Mutating an antibody Fv against a CDGSH-type iron-binding protein

The target was an iron-binding zinc finger CDGSH type domain-containing protein.

Target sequence: MSMAEETGTAPAVVIKVVDNGPYQVKGPVRLVDHNGEEYELTGRTQLLCRCGNSAKKPFCDGAHVRTGFAATRAVVEAE

Starting Fv, numbered sequentially along each chain: VH: QVQLVQSGAEVKKPGASVKVSCKAFGYTFTSYYIHWVRQAPGQGLEWVGWINPKSGDTNYAQKFQGRVTMTRDTSISTAYMELSRLRSDDTAVYYCARFDIDEGIFDIWGQGTMVTVSS VL: DIQMTQSPSSVSASVGDRVTIACRASESIGYGLNWYQQRPGKAPQLLIYAAIIQESGVPSRFSGSGSGTDFTLTINSLQPEDFATYYCQQVLKLPWTFGGGTKLEIK

The predicted pose of the binder on its target:
């Protein structure tokens, strides 16, 4: 039972863009392939490939570390 | 700063009880469960149970049912673990730890309290 | 209960070596695995969470891999401060369970 649930409303799903790493998806999601077939998901968190080099796409396998993947938040200038 | 500070080392005889305290600093005490984890000398980590500081609800590992009691005093942001009918194999360092349910981690650990049970 | 089997129980290595530590869960836990480092006389400290993600401030030489039932912690180019005991932990469901630990010793 989570104490954090009492203190406020969080989005139903939170996606954390891990620095130099995968998308960490927390919460109840359905992940579907291009045919609409659902992936089997275990647990409350999923790691999705961001670097493009996972051998288990769309899931992260740690390739971002092996390949030295670097991605920082882009600076978007206001105009 | 966020930290958990535990009471000092205890030496007990078999059959006695021990009560270890864990005081929280730097965060809202009632917003996170406190878990207790022990480690016998030279051994691995063993989960003992948790307390919800807001409600006082507890959950104990089956091994400790009937011998462990976890309580808290929210007015001083302190959790307690009491272990009764001590025996020599209860000799261990007892840690309290804050569990972040959203990340699924023990993110803050107390310094540990050594409890020695010897005749 | 989910049993976590960790191997080896100890390893002797030199500064600069590459070390791998394995952890196996008795059932699929997805990414629900953490790695902790424990120095002598200290509380455990989180190294890797969600099986793969480095905690903030953890050196890049530490990496985690795996999902489901088979997981690995890799330490590239060991440093003197890395000689410690390492534990995996499942966080899929209570009771939380830990691997038996791997003691990394200087050769």
């Amino acid at each position: 039972m989570s104490m954090a649930e009492e203190t406020g409303t969080a989005p139903a799903v939170v996606i954390k863009v891990v620095d130099n790493g995968p998308y960490q998806v927390k919460g109840p999601v359905r992940l579907v392939d291009h045919n609409g077939e659902e992936y089997e998901l275990t647990g409350r968190t999923q790691l999705l490939c961001r670097c493009g080099n996972s051998a288990k796409k769309p899931f992260c396998d740690g390739a971002h570390v092996r390949t030295g993947f670097a991605a920082t938040r882009a600076v978007v200038e206001a105009e | 700063q966020v930290q958990l500070v535990q009471s000092g080392a205890e030496v007990k005889k078999p059959g006695a009880s021990v009560k270890v305290s864990c005081k929280a600093f730097g965060y809202t005490f009632t917003s996170y469960y406190i878990h207790w984890v022990r480690q016998a000398p030279g051994q691995g980590l063993e989960w003992v149970g948790w307390i919800n500081p807001k409600s006082g609800d507890t959950n104990y590992a089956q091994k400790f049912q009937g011998r462990v009691t976890m309580t808290r005093d929210t007015s001083i942001s302190t959790a307690y673990m009491e272990l009764s009918r001590l025996r020599s194999d209860d000799t261990a360092v007892y840690y309290c730890a804050r569990f972040d349910i959203d990340e699924g981690i023990f993110d803050i650990w107390g310094q540990g309290t050594m409890v020695t049970v010897s005749s | 209960d989910i049993q976590m089997t960790q191997s080896p129980s100890s390893v002797s290595a030199s500064v600069g070596d590459r070390v791998t530590i394995a952890c196996r869960a008795s059932e699929s836990i997805g990414y629900g695995l953490n790695w902790y480092q424990q120095r002598p006389g200290k509380a455990p400290q989180l190294l890797i969470y969600a099986a793969i993600i480095q905690e903030s401030g953890v050196p890049s030489r530490f990496s985690g891999s795996g999902s489901g039932t088979d997981f690995t912690l890799t330490i590239n180019s060991l440093q003197p401060e890395d000689f410690a005991t390492y534990y995996c932990q499942q966080v899929l469901k209570l009771p939380w369970t830990f691997g038996g630990g791997t003691k990394l010793e200087i050769k």

All structures and effects on binding were computed, not measured, and reflect how a structure prediction model judged the interface.

1. The first mutant was VH Y32W+K54H+E103Q with VL Y31S. VH Glu103 had formed a salt bridge with target Lys26, while VL Tyr31 lay against target Gln46 and Leu47 and hydrogen-bonded to the Leu47 and Cys60 backbone. The other two had no stable contacts. Computed binding went down sharply, and the Fv could not be placed reliably. Losing the charge or the ring was the likeliest cause.

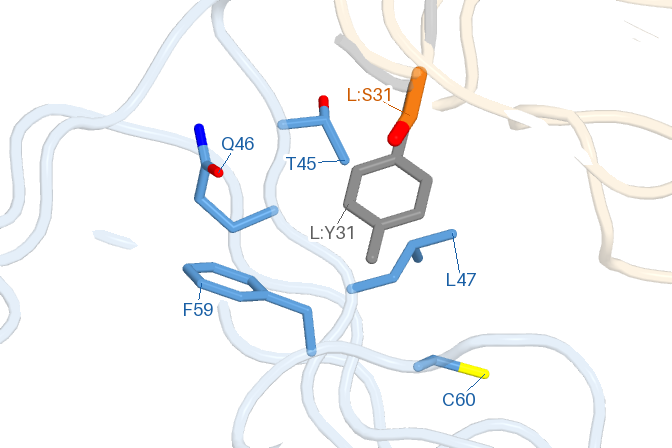
VL Y31S near target Gln46, Leu47 and Cys60, with the old side chain gray, the new one orange and target residues blue. In every panel, a dashed line is a polar contact in that particular model; the text follows the consensus of the predictions, so the two can differ.

2. VH K54N+D102Q was combined with VL I53Y+L92Y. VH Lys54 had been unengaged, VH Asp102 paired with target Arg44, VL Ile53 rested on target Val18 and Leu47, and VL Leu92 on target Thr42. The mutant was a far poorer predicted binder than the start. No dependable complex emerged, perhaps because a salt bridge was removed or the tyrosines crowded the interface.

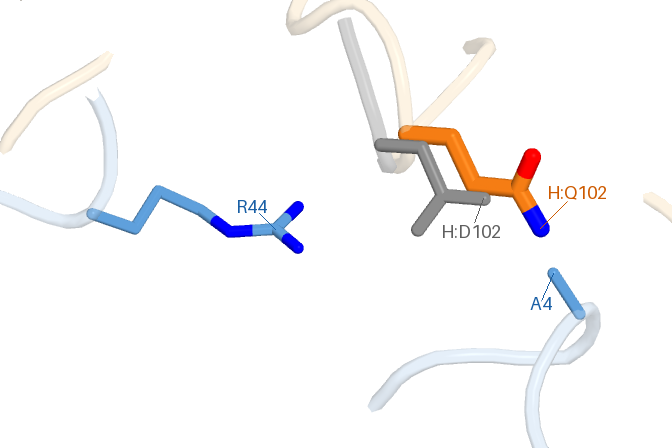
VH D102Q, laid onto the earlier design's pose, near target Ala4 and Arg44.

3. VH S31R+D102P with VL I29L+G30N changed the acid paired with target Arg44, two VL residues that grazed target Thr42, and the unengaged VH Ser31. It underperformed the start badly in silico. Its placement was uncertain. Proline may have distorted CDR-H3 besides removing the charge, though no mutation was isolated.

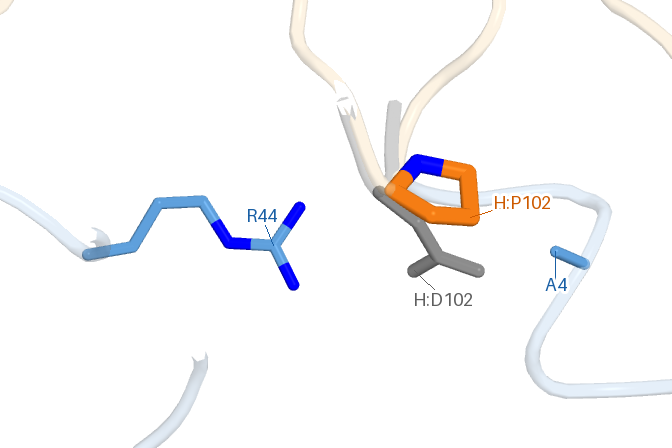
VH D102P, overlaid on the earlier design's pose, with target Ala4 and Arg44.

4. VH I101E replaced a CDR-H3 isoleucine whose backbone hydrogen-bonded to target Arg44. Predicted affinity increased, and this became the working design. VH Glu101 lay against target Met1 and Ser2 and hydrogen-bonded to the backbone of Ser2 and Met3. A carboxylate probably suited the exposed amides of the target's N-terminus, with which an isoleucine side chain cannot bond.

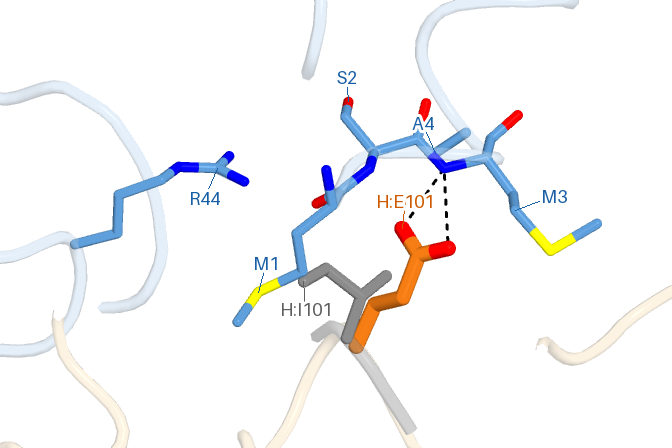
VH I101E beside target Met1, Ser2, Met3 and Arg44.

5. Next came VH F99M with VL Y31F+I52L+L92N. VH Phe99 had contacted target Met1, and VL Leu92 target Thr42. VL Tyr31 and Ile52 shared the target patch around Leu47 and Cys60. The mutant was inferior to the working design by the score. VL Leu52 kept its contacts and VL Val91 gained a backbone bond to target Arg44. However, VH Met99 left target Met1, VL Phe31 lost target Phe59 and Cys60, and VL Asn92 made only glancing contact. Reduced packing probably outweighed the new bond.

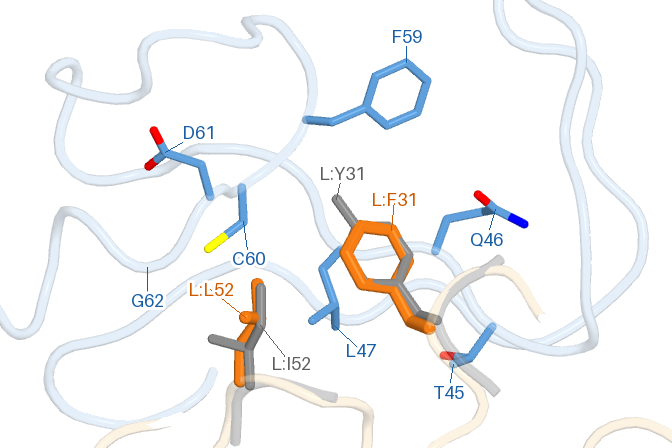
VL Y31F+I52L with target Gln46, Leu47, Phe59, Cys60 and Asp61.

6. VH Y33R+E103D was paired with VL S28T+G30I. VH Tyr33 had rested on target Met3, VH Glu103 bonded to target Lys16, Gln24 and Lys26, and both VL residues brushed target Thr42. Predicted affinity decreased steeply. With no reliable pose, the cause stayed open; a charge beside methionine and added bulk in CDR-L1 were both plausible.

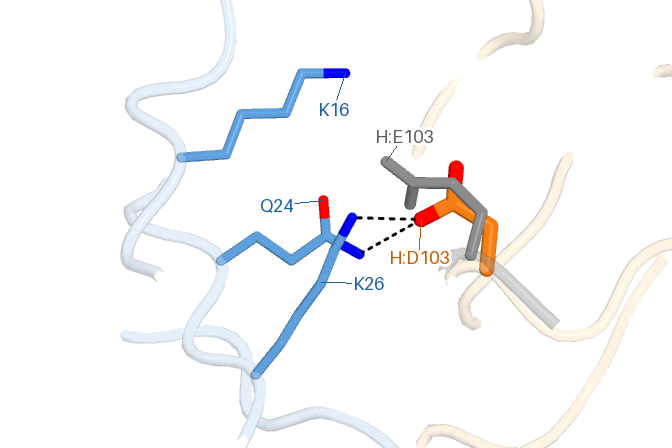
VH E103D facing target Lys16, Gln24 and Lys26.

7. VH T30Y with VL G30T altered a threonine without lasting contacts and a glycine that only skimmed target Thr42. Computed binding went far down, and the complex could not be modelled confidently. The old contacts did not explain this. Every mutant replacing VL Gly30 had fared similarly, hinting that the loop needed glycine's small size or flexibility, but each carried other mutations.

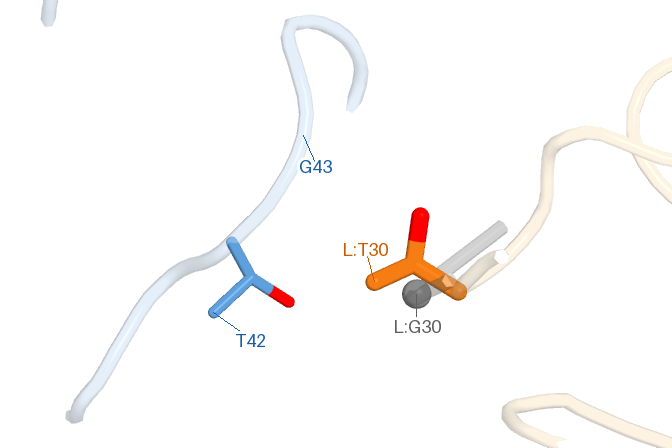
VL G30T next to target Thr42 and Gly43.

8. VL Y31F alone removed the hydroxyl from a tyrosine that contacted target Gln46, Leu47 and Phe59 and hydrogen-bonded to the Cys60 backbone. Predicted affinity was essentially unchanged, and the working design kept tyrosine. VL Phe31 preserved the packing without the bond, while VH Glu101 lost its packing against target Ser2. The ring seemed to matter more than the hydroxyl.

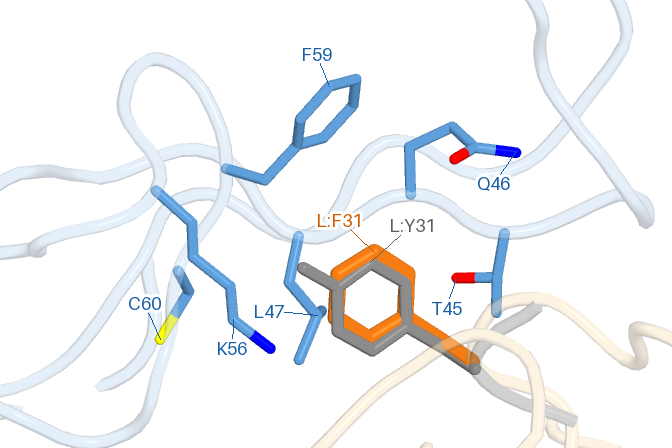
VL Y31F against target Gln46, Leu47, Phe59 and Cys60.

9. This mutant carried VH Y33H+N52S+E103R and VL S28F. VH Tyr33 had covered target Met3, and VH Glu103 engaged target Lys16, Gln24 and Lys26. VH Asn52 and VL Ser28 lightly touched target Glu6 and Thr42, respectively. It was far inferior by the score. VL Phe28 settled on target Thr42, but VH His33 lost target Met3, the salt bridges vanished, and VL Tyr49 released target Lys16. Arginine was probably repelled by the two target lysines.

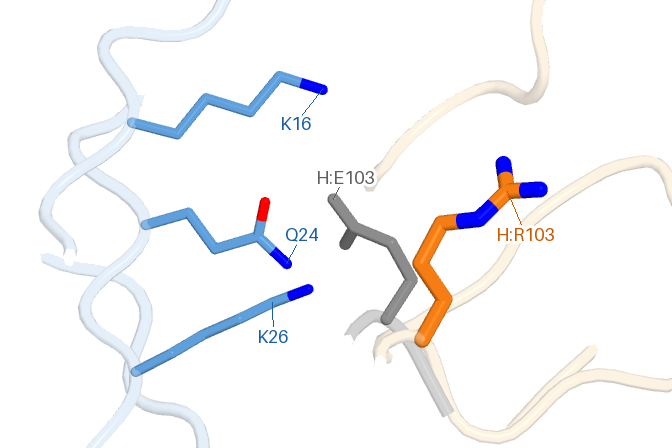
VH E103R near target Lys16, Gln24 and Lys26.

10. VL Y31W enlarged the ring that sat on target Gln46, Leu47 and Phe59 and bonded to the Cys60 backbone. The result was a poorer predicted binder. Tryptophan kept the packing partners but not the bond, and VH Glu101 no longer lay against target Ser2. Phenylalanine had done the same without penalty, so the bulkier indole presumably fitted less well.

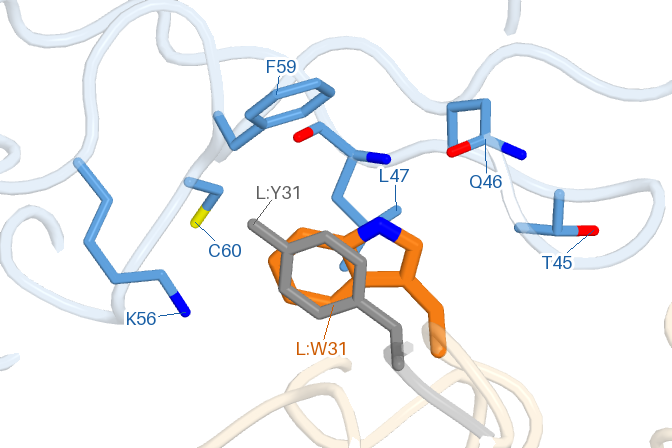
VL Y31W among target Gln46, Leu47, Phe59 and Cys60.

11. VH G104D with VL G32D put acids in place of two glycines that had no regular target contact. The mutant outperformed the working design in silico and replaced it. VH Asp104 formed salt bridges with target Lys26 and Arg44, taking over Lys26 from VH Glu103. VL Asp32 nestled against target Gly43 and Arg44, hydrogen-bonding to the Arg44 and Thr45 backbone and the Thr45 side chain. VL Val91 also gained a backbone bond to target Arg44. Both acids seemed to fill unused polar sites, though their contributions were not separated.

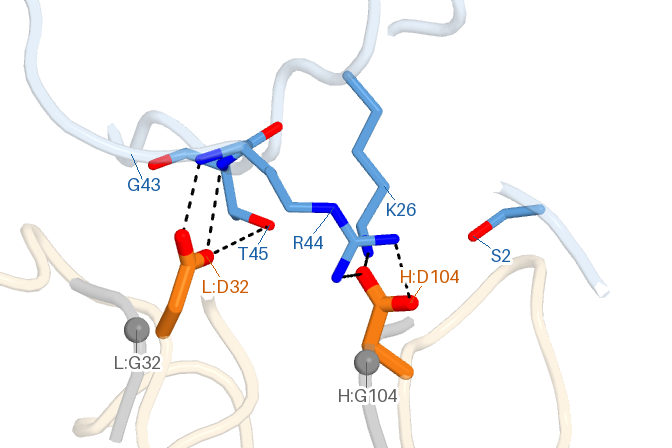
VL G32D and VH G104D with target Lys26, Gly43, Arg44 and Thr45.

12. VL I29H+D32Q changed an isoleucine that grazed target Thr42 and Gly43, and the aspartate holding target Gly43 to Thr45. Computed binding stayed about level, and neither mutation was kept. VL Gln32 retained the packing and backbone bonds but lost the target Thr45 side chain. Target Lys26 switched from VH Asp104 to VH Asp102 and Glu103. Backbone hydrogen bonding thus appeared more important than charge at VL position 32.

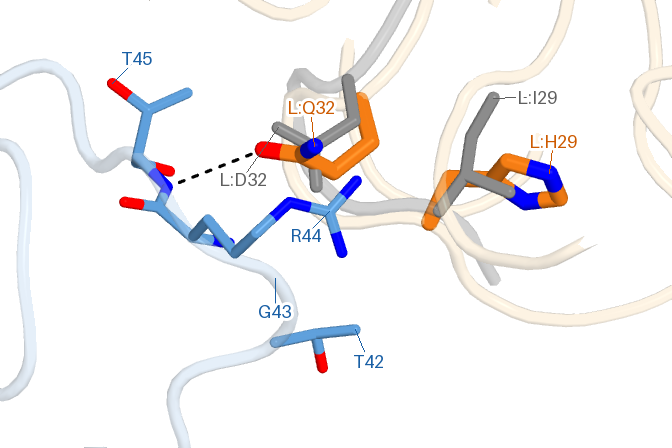
VL I29H+D32Q along target Thr42, Gly43, Arg44 and Thr45.

13. VH E103D+D104T was joined by VL D32N+L92G. VH Glu103 had bonded to target Lys16 and Gln24, and VH Asp104 to target Lys26 and Arg44. Both VL residues lay on target Gly43 and Arg44. Predicted affinity decreased greatly, and the pose shifted. VH Asp103 engaged target Gln24 and Lys26, VH Thr104 hardly reached target Arg44, VL Asn32 moved to the target Thr42 backbone, and VL Gly92 lost contact. A loosened grip around target Arg44 was the probable cause.

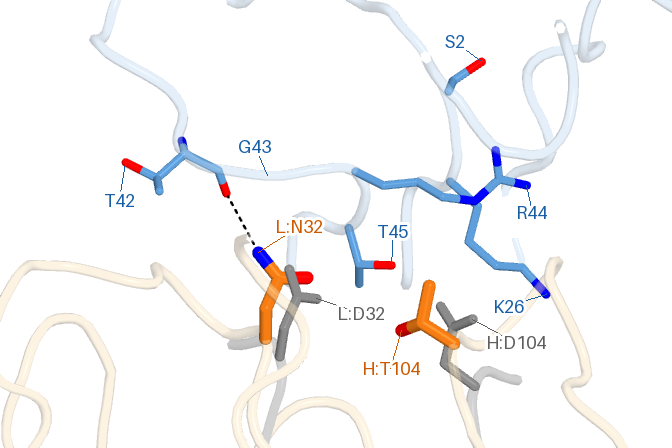
VL D32N and VH D104T near target Lys26, Thr42, Arg44 and Thr45.

14. In VL D32K+Y49S+A50R+I52L, the old aspartate had held target Gly43 to Thr45, the tyrosine hydrogen-bonded to target Lys16, and the alanine and isoleucine met target Leu47. The mutant was a much poorer predicted binder. No trustworthy pose was found. Positive charges probably suited this basic surface badly, and arginine may not have fitted in alanine's space.

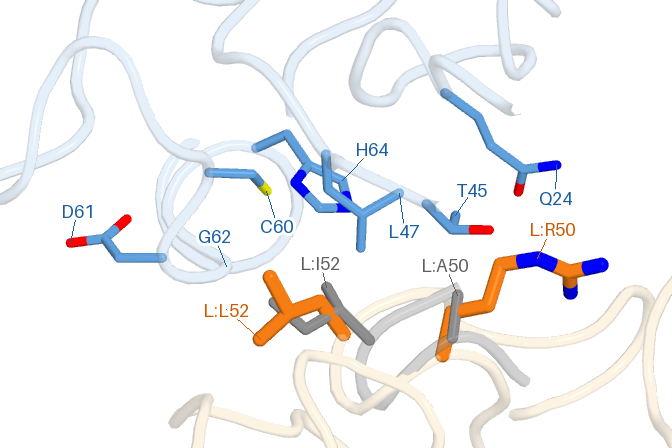
VL A50R+I52L around target Leu47, Cys60 and Asp61.

15. VH E101S+D104Q came with VL D32N+I52H. VH Glu101 had contacted target Ser2, VH Asp104 and VL Asp32 converged on target Arg44, and VL Ile52 covered target Leu47, Cys60 and Asp61. Computed binding went down heavily. VH Ser101 made only faint contacts, and VH Gln104 touched target Arg44 without a salt bridge. VL Asn32 bonded to the backbone of target Thr42 and Thr45, missing Arg44, and VL His52 lost target Cys60. Removing three acids likely weakened both charge pairing and backbone recognition.

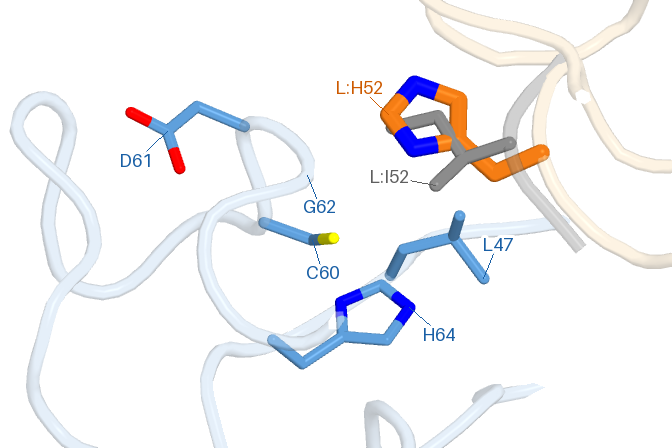
VL I52H beside target Leu47, Cys60 and Asp61.

16. VH E103D+D104A with VL D32S+L92D altered the VH acids paired with target Lys16, Lys26 and Arg44, and the VL residues lying on target Gly43 and Arg44. It underperformed by a wide margin in silico. VH Asp103 bridged both target lysines, but VH Ala104 had no stable partner, VL Ser32 kept only the bond to the target Arg44 backbone, and VL Asp92 scarcely made contact. The weaker hold on target Arg44 again seemed responsible.

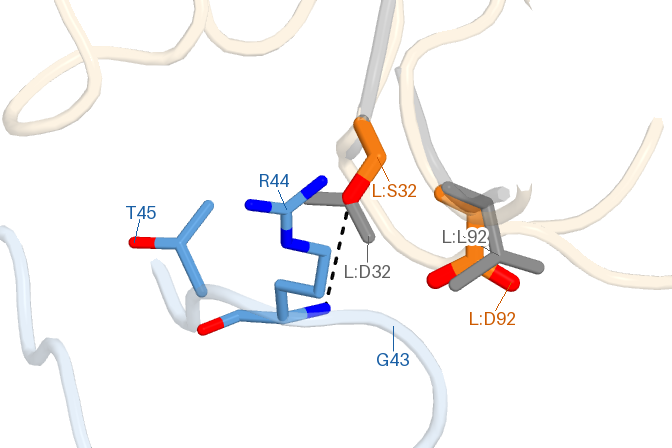
VL D32S+L92D with target Gly43, Arg44 and Thr45.

17. VH E103D was combined with VL Y49F+E55Q+L92G. VH Glu103 had bonded to target Lys16 and Gln24, and VL Tyr49 to the same lysine. VL Leu92 leaned on target Gly43 and Arg44, while VL Glu55 was unengaged. The mutant was superior by the score and became the working design. VH Asp103 kept both partners, and the VH Glu101 backbone gained a bond to target Lys26. VL Phe49 and Gly92 only brushed the target, and VL Asp32 lost its bond to the target Thr45 side chain. These contacts did not clearly explain the gain. Still, VH E103D and VL L92G were tolerated here, which pointed to VH position 104 or VL position 32 as the trouble in mutant 13.

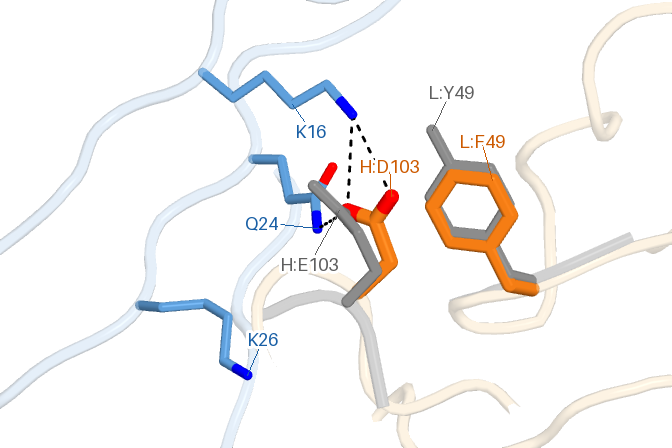
VH E103D and VL Y49F facing target Lys16, Gln24 and Lys26.

18. VL Y31L put an aliphatic side chain where tyrosine had covered target Gln46 and Leu47 and bonded to the Cys60 backbone. Predicted affinity decreased sharply. Leucine kept both packing partners, but that bond disappeared, as did those from VH Glu101 to target Lys26 and VL Ser67 to target Lys56. A new contact between VH Trp50 and target Met3 did not compensate. Since phenylalanine had been tolerated earlier, the flat ring was probably what leucine lacked.

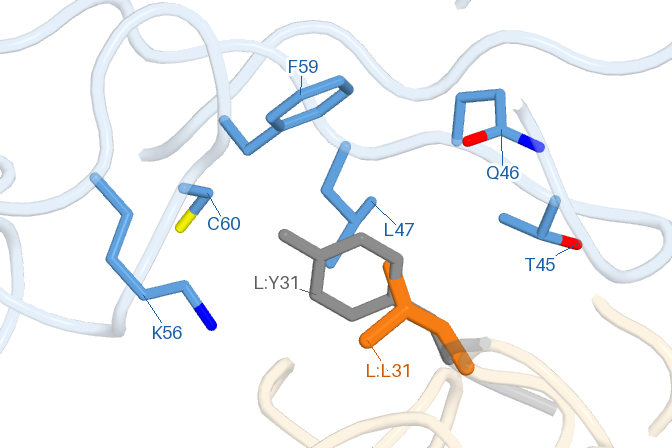
VL Y31L near target Gln46, Leu47, Lys56 and Cys60.

The best design overall was mutant 17, a far better predicted binder than the start, with a confidently modelled interface. It carried VH I101E+E103D+G104D and VL G32D+Y49F+E55Q+L92G.

Final sequence: VH: QVQLVQSGAEVKKPGASVKVSCKAFGYTFTSYYIHWVRQAPGQGLEWVGWINPKSGDTNYAQKFQGRVTMTRDTSISTAYMELSRLRSDDTAVYYCARFDEDDDIFDIWGQGTMVTVSS VL: DIQMTQSPSSVSASVGDRVTIACRASESIGYDLNWYQQRPGKAPQLLIFAAIIQQSGVPSRFSGSGSGTDFTLTINSLQPEDFATYYCQQVGKLPWTFGGGTKLEIK

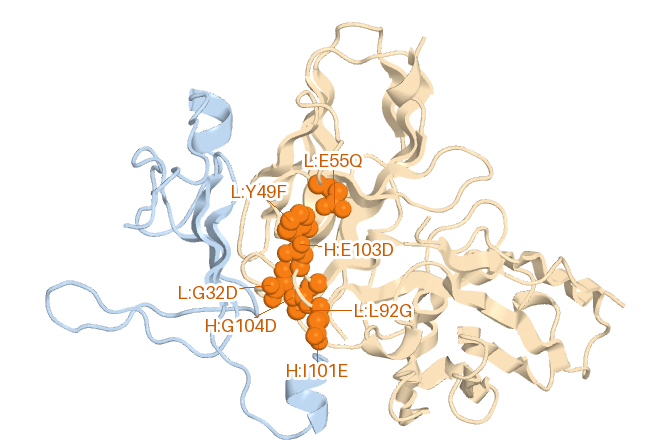
The whole final complex, with the target pale blue, the binder pale orange and side chains that differ from the start as orange spheres.

The predictions favored an acidic CDR-H3 facing the target's basic residues: aspartate at VH 104 for target Lys26 and Arg44, and aspartate or glutamate at VH 103 for target Lys16 and Gln24. Glutamate at VH 101, reaching the target's N-terminal backbone, was the only gain traced to a single mutation. VL 32 was best served by a side chain able to bond to the backbone of both target Arg44 and Thr45, as aspartate and glutamine did.

For packing, the predictions favored tyrosine or phenylalanine at VL 31, against target Gln46 and Leu47. The best design also retained VL Ala50, Ile52 and Ile53 around target Leu47, and VH Tyr33 and Phe99 on the target's N-terminal methionines, although these positions were only tested in combinations.

The clearest choices to avoid were leucine and, less severely, tryptophan at VL 31. Combined mutants also argued against adding positive charge, removing the acids at VH 102 to 104, and replacing VL Gly30.